The target is a bacterial four helix bundle protein.

Target sequence: MGVSIVSKTNFKELKIWQIAKDIAVDVYKITDSSSIKNDFSLRDQMRRAAVSIASNIAEGNDRESNKEFIRFLYISKGSCSELITQLMIAKEIGYIGSIEADALEEKIQKASQMIGSLIKSLYKLVNE

Starting binder sequence: SDDDAAEDERNRRRLGGQLLAAIAGYAARNPYDPNDPSDPVYQTIKRSRDAFRKLVSEDDVDWDLAADLVALIAKALQ

Computed backbone of the complex, before any changes:
Amino acid sequence: MGVSIVSKTNFKELKIWQIAKDIAVDVYKITDSSSIKNDFSLRDQMRRAAVSIASNIAEGNDRESNKEFIRFLYISKGSCSELITQLMIAKEIGYIGSIEADALEEKIQKASQMIGSLIKSLYKLVNE
Amino acid sequence: SDDDAAEDERNRRRLGGQLLAAIAGYAARNPYDPNDPSDPVYQTIKRSRDAFRKLVSEDDVDWDLAADLVALIAKALQ
């Protein structure tokens, strides 16, 4: 059996997972405000995208290969982009104020950049 | 700034030291020819160093992320 590098770390110990989980909590709080609560479709989509960021980091960490971890990290990064799009829509139609939306967007963008950097570094481990 | 650069160097040295310790343990448990690039142990060590070097060579290094990378590598080398 070869050495699996991804299933040996508890995903809860990863700071990138903790940041992604905190983003999901922030999205639940911001979408529980009075302006968005009657738009179940957008509220639901934002919450699903936000949870997906953390969930895919955790699932990728629990896979048995660096290649699979990279694949799940790309899915997490895609969920960051999806969530930013939904957040910008919510801001433009007046559901979420500019200060709160801009602060949350900055957190999501930072997480996306960290995931991208991690992907680049993990590529060195798979010799691709 | 000079304070930021000094902190970056301290972080790089601390995490680089942790990585080197993990590599030293791995090499002790898995003897190999350090002059043979076809040796799987040689490649594992080289790739581990390369992954760390890639991340910490960026202009705006996130040191929490660098710590995550070192933790992932160190666990794998156990």
């Amino acid at each position: 059996m070869g050495v699996s590098i991804v299933s040996k770390t508890n995903f809860k110990e990863l700071k990138i997972w903790q940041i992604a989980k905190d983003i999901a909590v922030d999205v639940y709080k911001i979408t529980d405000s009075s302006s968005i609560k009657n738009d179940f479709s957008l509220r639901d989509q934002m919450r699903r995208a936000a949870v997906s960021i953390a969930s895919n980091i955790a699932e990728g960490n629990d896979r048995e290969s660096n290649k699979e971890f990279i694949r799940f990290l790309y899915i997490s990064k895609g969920s960051c982009s999806e969530l930013i799009t939904q957040l910008m829509i919510a801001k433009e139609i007046g559901y979420i104020g500019s200060i709160e939306a801009d602060a949350l967007e900055e957190k999501i963008q930072k997480a996306s950049q960290m995931i991208g950097s991690l992907i680049k570094s993990l590529y060195k481990l798979v010799n691709e | 700034s000079d304070d930021d650069a000094a902190e970056d160097e301290r972080n790089r040295r601390r995490l680089g030291g942790q990585l080197l310790a993990a590599i030293a343990g791995y090499a002790a448990r898995n003897p190999y020819d350090p002059n043979d690039p076809s040796d799987p142990v040689y490649q594992t060590i080289k790739r581990s160093r390369d992954a760390f070097r890639k991340l910490v060579s960026e202009d705006d290094v996130d040191w929490d992320l660098a710590a995550d990378l070192v933790a992932l590598i160190a666990k794998a080398l156990q």

All structures and effects on binding described here are a model's predictions, and none was measured.

## Trial 1: L72P

L72P pushed predicted binding sharply downward. Leu72, in the binder's third helix, had packed against the target's Thr9, Leu14 and Phe69, whereas the proline variant could not be placed reliably. Proline lacks a backbone amide hydrogen and probably disrupted the helix.

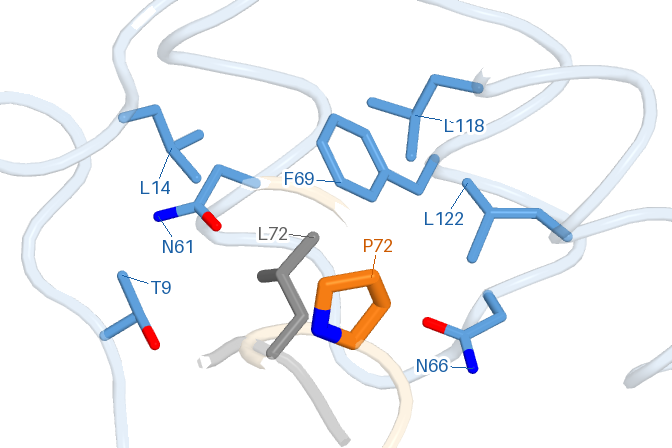
L72P with the target's Thr9, Leu14, Asn61, Asn66, Phe69, Leu118 and Leu122 in blue, the old side chain in gray and the new one in orange. Throughout, dashed lines are the polar contacts of just the one model drawn; the text counts only contacts that most of the models share.

## Trial 2: E58L

With E58L, the binder was predicted to be on par with the best design so far, still the starting sequence. Glu58, in a binder loop, had hydrogen-bonded to the target's Ser117, while leucine found no lasting partner. The binder shifted, and gains along its third helix may have offset losses along its second.

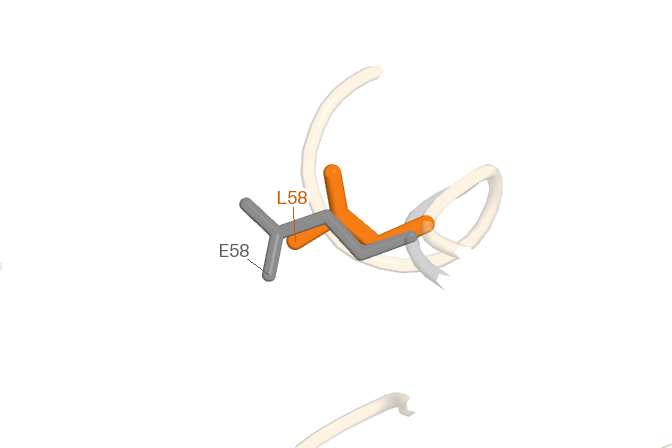
E58L, with the old binder laid onto the new pose and no target residue close enough to draw.

## Trial 3: D64K

D64K rendered the binder far less potent at binding the target in the model. Asp64, in the third helix, had rested against the target's Lys15, and with lysine there no dependable complex emerged. Putting one positive charge beside another was the likely problem.

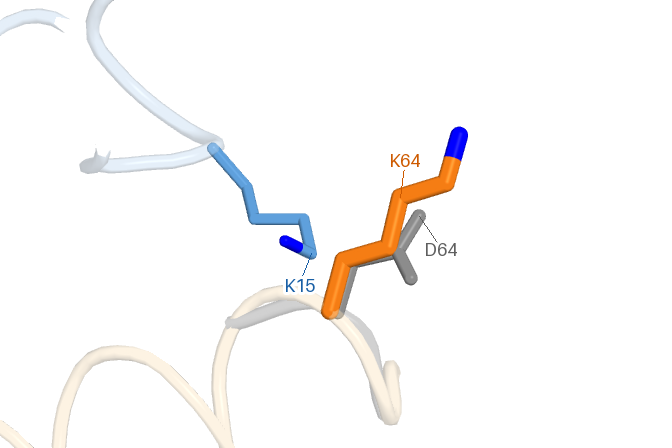
D64K beside the target's Lys15.

## Trial 4: L65Y

Per the model, binding after L65Y moved neither up nor down. Leu65, in the third helix, had packed against the target's Met114 and Leu118. Tyrosine kept those partners, reached Ser117, and hydrogen-bonded to that serine's backbone and to Ser121. However, the pose shifted and the binder's second helix lost contacts, which may have cancelled any benefit.

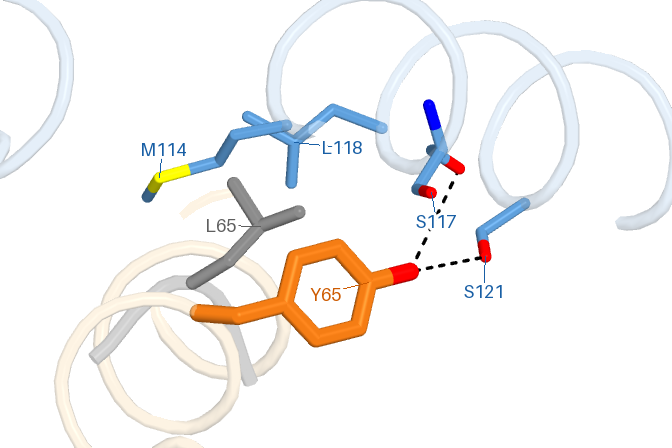
L65Y with the target's Met114, Ser117, Leu118 and Ser121.

## Trial 5: D62N

Under D62N, predicted binding was essentially unaffected. Asp62, in a binder loop, had formed a salt bridge with the target's Lys110 and leaned on Met114. Asparagine, similar in shape but neutral, kept only the Met114 contact, suggesting that the bridge contributed little.

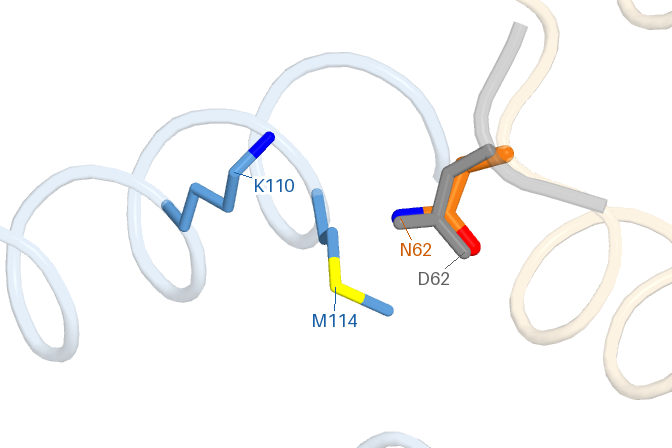
D62N with the target's Lys110 and Met114.

## Trial 6: E58Y

E58Y pushed computed binding downward. Like leucine at this loop position, tyrosine gave up the hydrogen bond to the target's Ser117 and found no stable replacement, so that loss alone does not explain the drop. Here the binder's Asp62 also came away from the target's Met114, hinting that the bulky ring disturbed the loop.

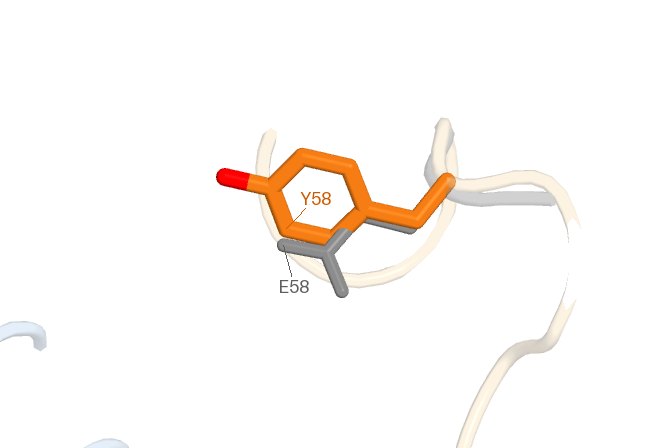
E58Y, with the old binder laid onto the new pose and no target residue near enough to show.

## Trial 7: D68W

The D68W variant was predicted to bind far more loosely than the best design so far. Asp68, in the third helix, had packed against the target's Leu14 and Lys15 and hydrogen-bonded to the backbone of Lys15 and Ile16. Tryptophan is much larger and cannot accept such bonds, and the variant had no convincing placement.

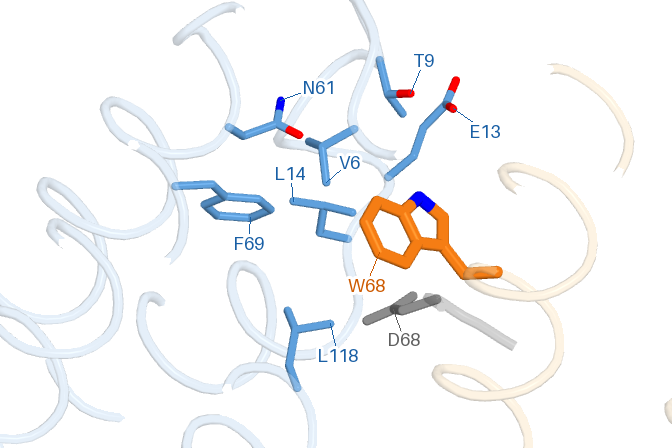
D68W with the target's Val6, Thr9, Glu13, Leu14, Asn61, Phe69 and Leu118.

## Trial 8: L55Y

L55Y made the design a less potent binder in the prediction. Leu55, in the second helix, had only grazed the target's Ser117 and Ser121, and tyrosine merely brushed Ser121. The cost may have been indirect: among other rearrangements, the binder's Glu58 lost its hydrogen bond to the target's Ser117.

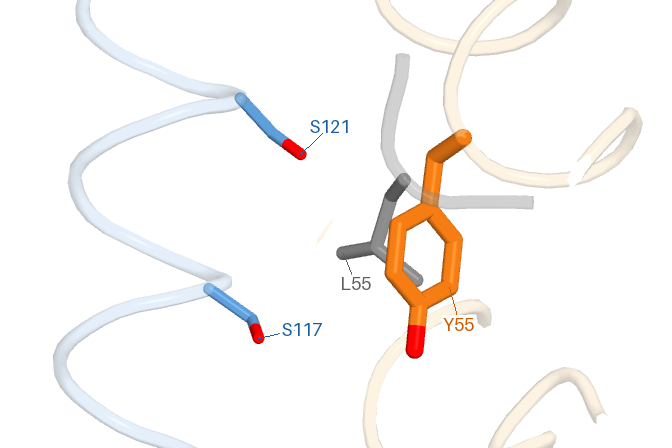
L55Y with the target's Ser117 and Ser121.

## Trial 9: D68L

According to the model, binding after D68L moved steeply downward, and no reliable pose remained. Leucine is much closer to aspartate in size than tryptophan is, so bulk alone seemed an unlikely explanation at this position. Neither replacement could reproduce the hydrogen bonds to the target's backbone at Lys15 and Ile16.

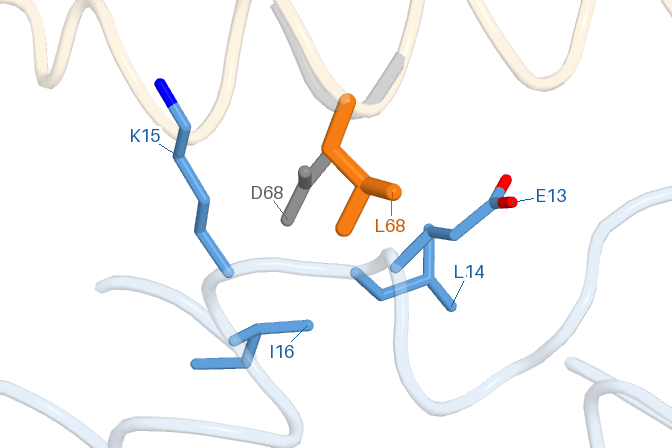
D68L laid onto the earlier design's pose, with the target's Glu13, Leu14, Lys15 and Ile16.

## Trial 10: K54D

Under K54D, predicted binding was better. Lys54, in the second helix, had lain against the target's Lys120 and Lys124, like charges side by side. Aspartate formed a salt bridge with Lys124 instead. Turning repulsion into attraction apparently outweighed losses elsewhere, including the binder's Glu58 hydrogen bond and Asp62 salt bridge. The swap was carried forward into the best design so far.

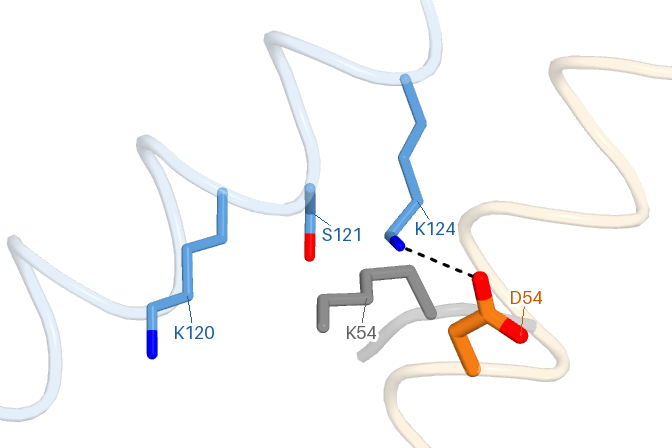
K54D with the target's Lys120, Ser121 and Lys124.

## Trial 11: A51Y

A51Y drove modelled binding far downward. Ala51, in the second helix, had sat against the target's Leu125. Tyrosine also reached Ser121 and Lys124 and hydrogen-bonded to the Ser121 backbone, but the binder shifted and its Asp54 lost the salt bridge to the target's Lys124. The large ring probably made its extra contacts at the expense of the overall fit.

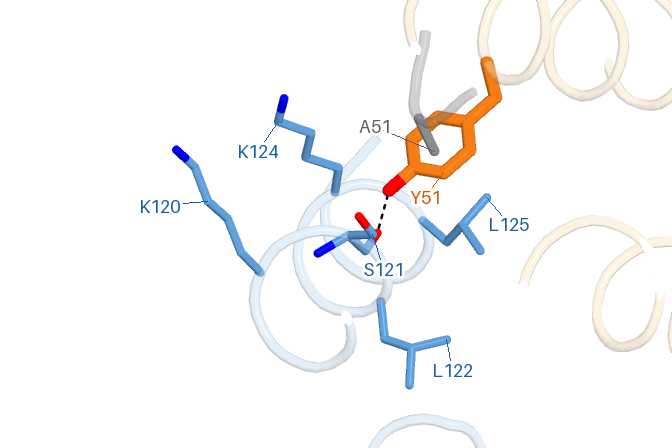
A51Y with the target's Lys120, Ser121, Leu122, Lys124 and Leu125.

## Trial 12: D68A

With D68A, binding was expected to be much looser than in the best design so far, and again the binder could not be positioned with confidence. Alanine suits helices and is too small to crowd its neighbours. This strengthened the inference that Asp68 mattered for its hydrogen bonds to the target's backbone.

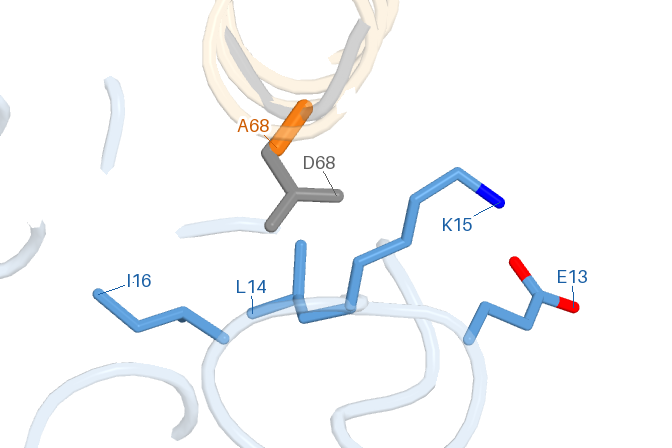
D68A laid onto the earlier design's pose, with the target's Glu13, Leu14, Lys15 and Ile16.

## Trial 13: L65V

L65V rendered the binder far more potent in predicted binding. In the best design so far, Leu65 had touched the target's Ser117 and Leu118. Valine kept both and added Met114, while the binder's Asp62 regained its salt bridge with the target's Lys110. The shorter side chain may have seated the third helix more snugly, though these modest changes do not fully explain so large a gain. The swap was kept alongside K54D.

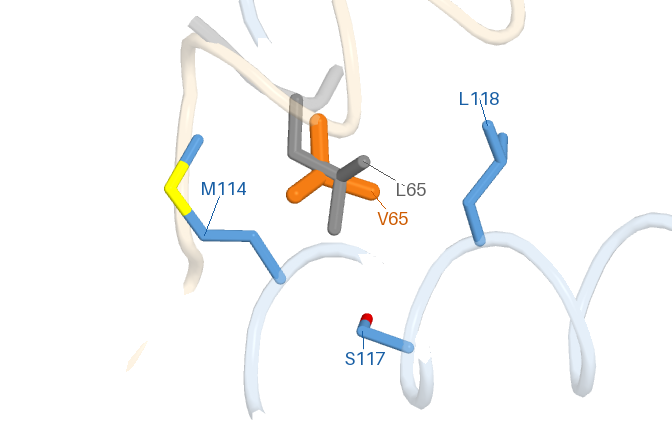
L65V with the target's Met114, Ser117 and Leu118.

## Trial 14: A76Q

Per the model, binding after A76Q moved upward. Ala76, near the end of the third helix, had touched the target's Ile5. Glutamine exchanged that contact for a hydrogen bond to the target's Asn66, and the reach of its polar amide plausibly accounted for the gain. It joined K54D/L65V in the best design so far.

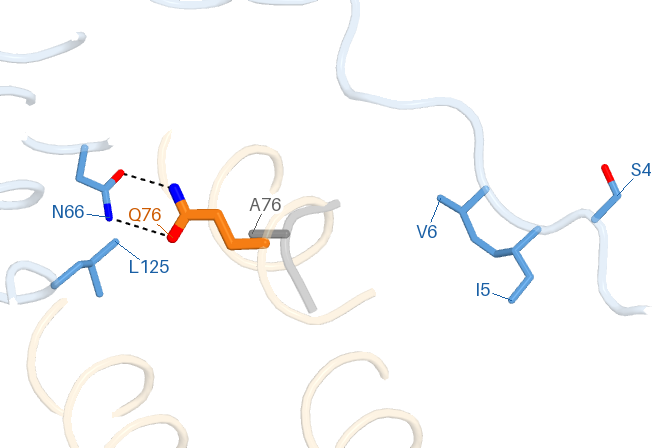
A76Q with the target's Ser4, Ile5, Val6, Asn66 and Leu125.

## Trial 15: A71H

Under A71H, computed binding stayed about the same. Ala71, in the third helix, had no consistent partner, and histidine only skimmed the target's Glu13. The position seemed too peripheral to matter much, and the swap was not kept.

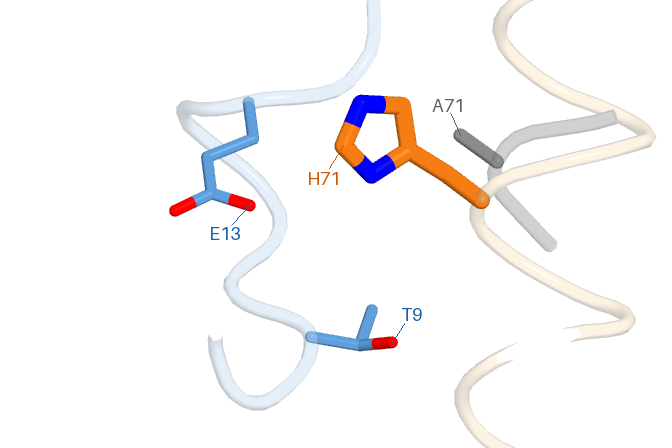
A71H with the target's Thr9 and Glu13.

## Trial 16: K75R

K75R basically left predicted binding where it was. Lys75, in the third helix, had packed against the target's Thr9. Arginine did likewise and added hydrogen bonds to the backbone and side chain of the target's Asn61. Such bonds compete with water, which may be why they brought no clear benefit. Lysine stayed.

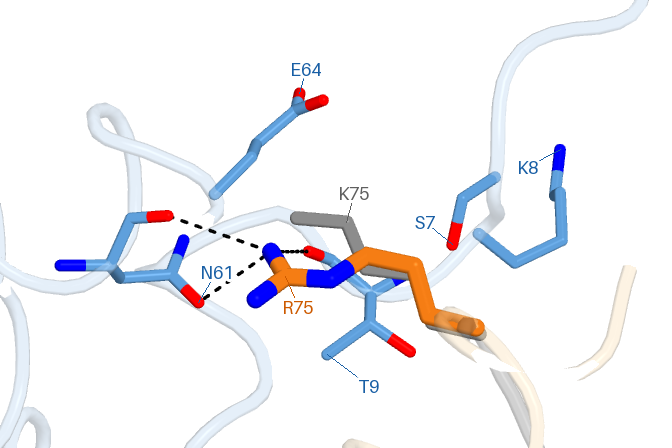
K75R with the target's Ser7, Lys8, Thr9, Asn61 and Glu64.

## Trial 17: D62N

D62N, now made on top of K54D/L65V/A76Q, was predicted to be level with the best design so far. As before, the loop residue lost its salt bridge to the target's Lys110 but stayed against Met114. The charge thus looked dispensable in both backgrounds, although the swap was not adopted.

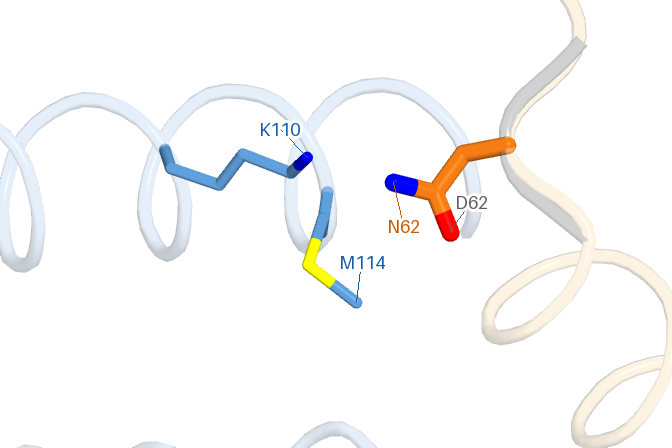
D62N beside the target's Lys110 and Met114.

## Trial 18: L72V

L72V made the modelled binder neither more nor less potent. Leu72 had packed against the target's Leu14, Phe69 and Leu118, while valine reached only Phe69. This tolerance suggested that proline's earlier effect came more from backbone disruption than from lost packing. Leucine was retained.

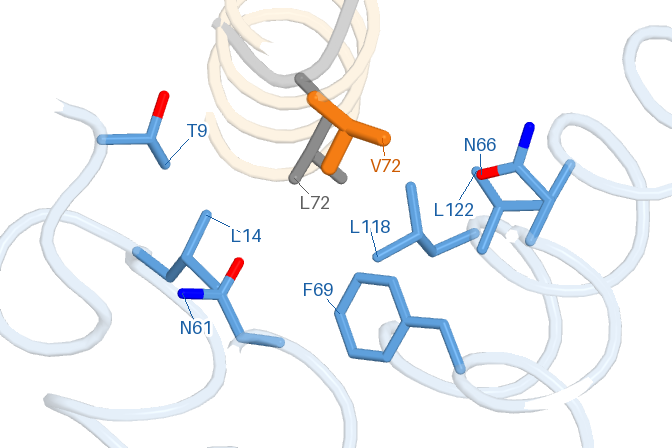
L72V with the target's Thr9, Leu14, Asn61, Asn66, Phe69, Leu118 and Leu122.

## Trial 19: K75H

In the model, binding after K75H neither rose nor fell appreciably. Histidine preserved lysine's contact with the target's Thr9, added Lys8, and hydrogen-bonded to the backbone of Ser7 and Thr9. As with arginine, extra contacts did not translate into a gain, and the swap was left out.

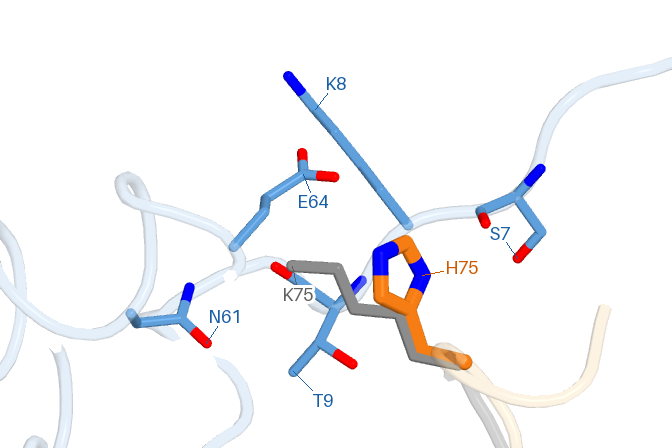
K75H with the target's Ser7, Lys8, Thr9, Asn61 and Glu64.

## The final design and what the predictions favored

The best design overall was K54D/L65V/A76Q, predicted to bind far better than the starting binder.

Final sequence: SDDDAAEDERNRRRLGGQLLAAIAGYAARNPYDPNDPSDPVYQTIKRSRDAFRDLVSEDDVDWDVAADLVALIAKQLQ

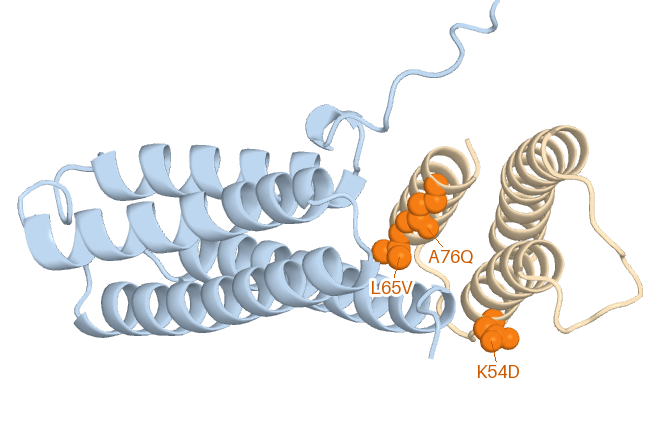
The whole final complex, with the target pale blue, the binder pale orange and the K54D/L65V/A76Q side chains as orange spheres.

The predictions favored an interface carried mainly by the binder's third helix. Asp68 appeared to anchor it to the target's backbone at Lys15 and Ile16, and every replacement tried fared far worse. Compact, hydrophobic Val65 suited the target's Met114, Ser117 and Leu118. Either leucine or valine served at binder position 72 against the target's Phe69, and glutamine at 76 offered a polar partner for the target's Asn66.

Near the target's lysines, the model preferred acidic binder residues to basic ones, with Asp54 facing Lys124 and Asp64 facing Lys15. The binder's Asp62 could lose its charge, however, and the swaps at 71 and 75 made little difference.

The choices to avoid on the binder were lysine at 54 or 64, proline at 72, loss of Asp68, and tyrosine at 51, 55 or 58. Position 51 did much better as a small alanine against the target's Leu125. Overall, the predictions favored matched charges and side chains that fitted their space over simply adding contacts.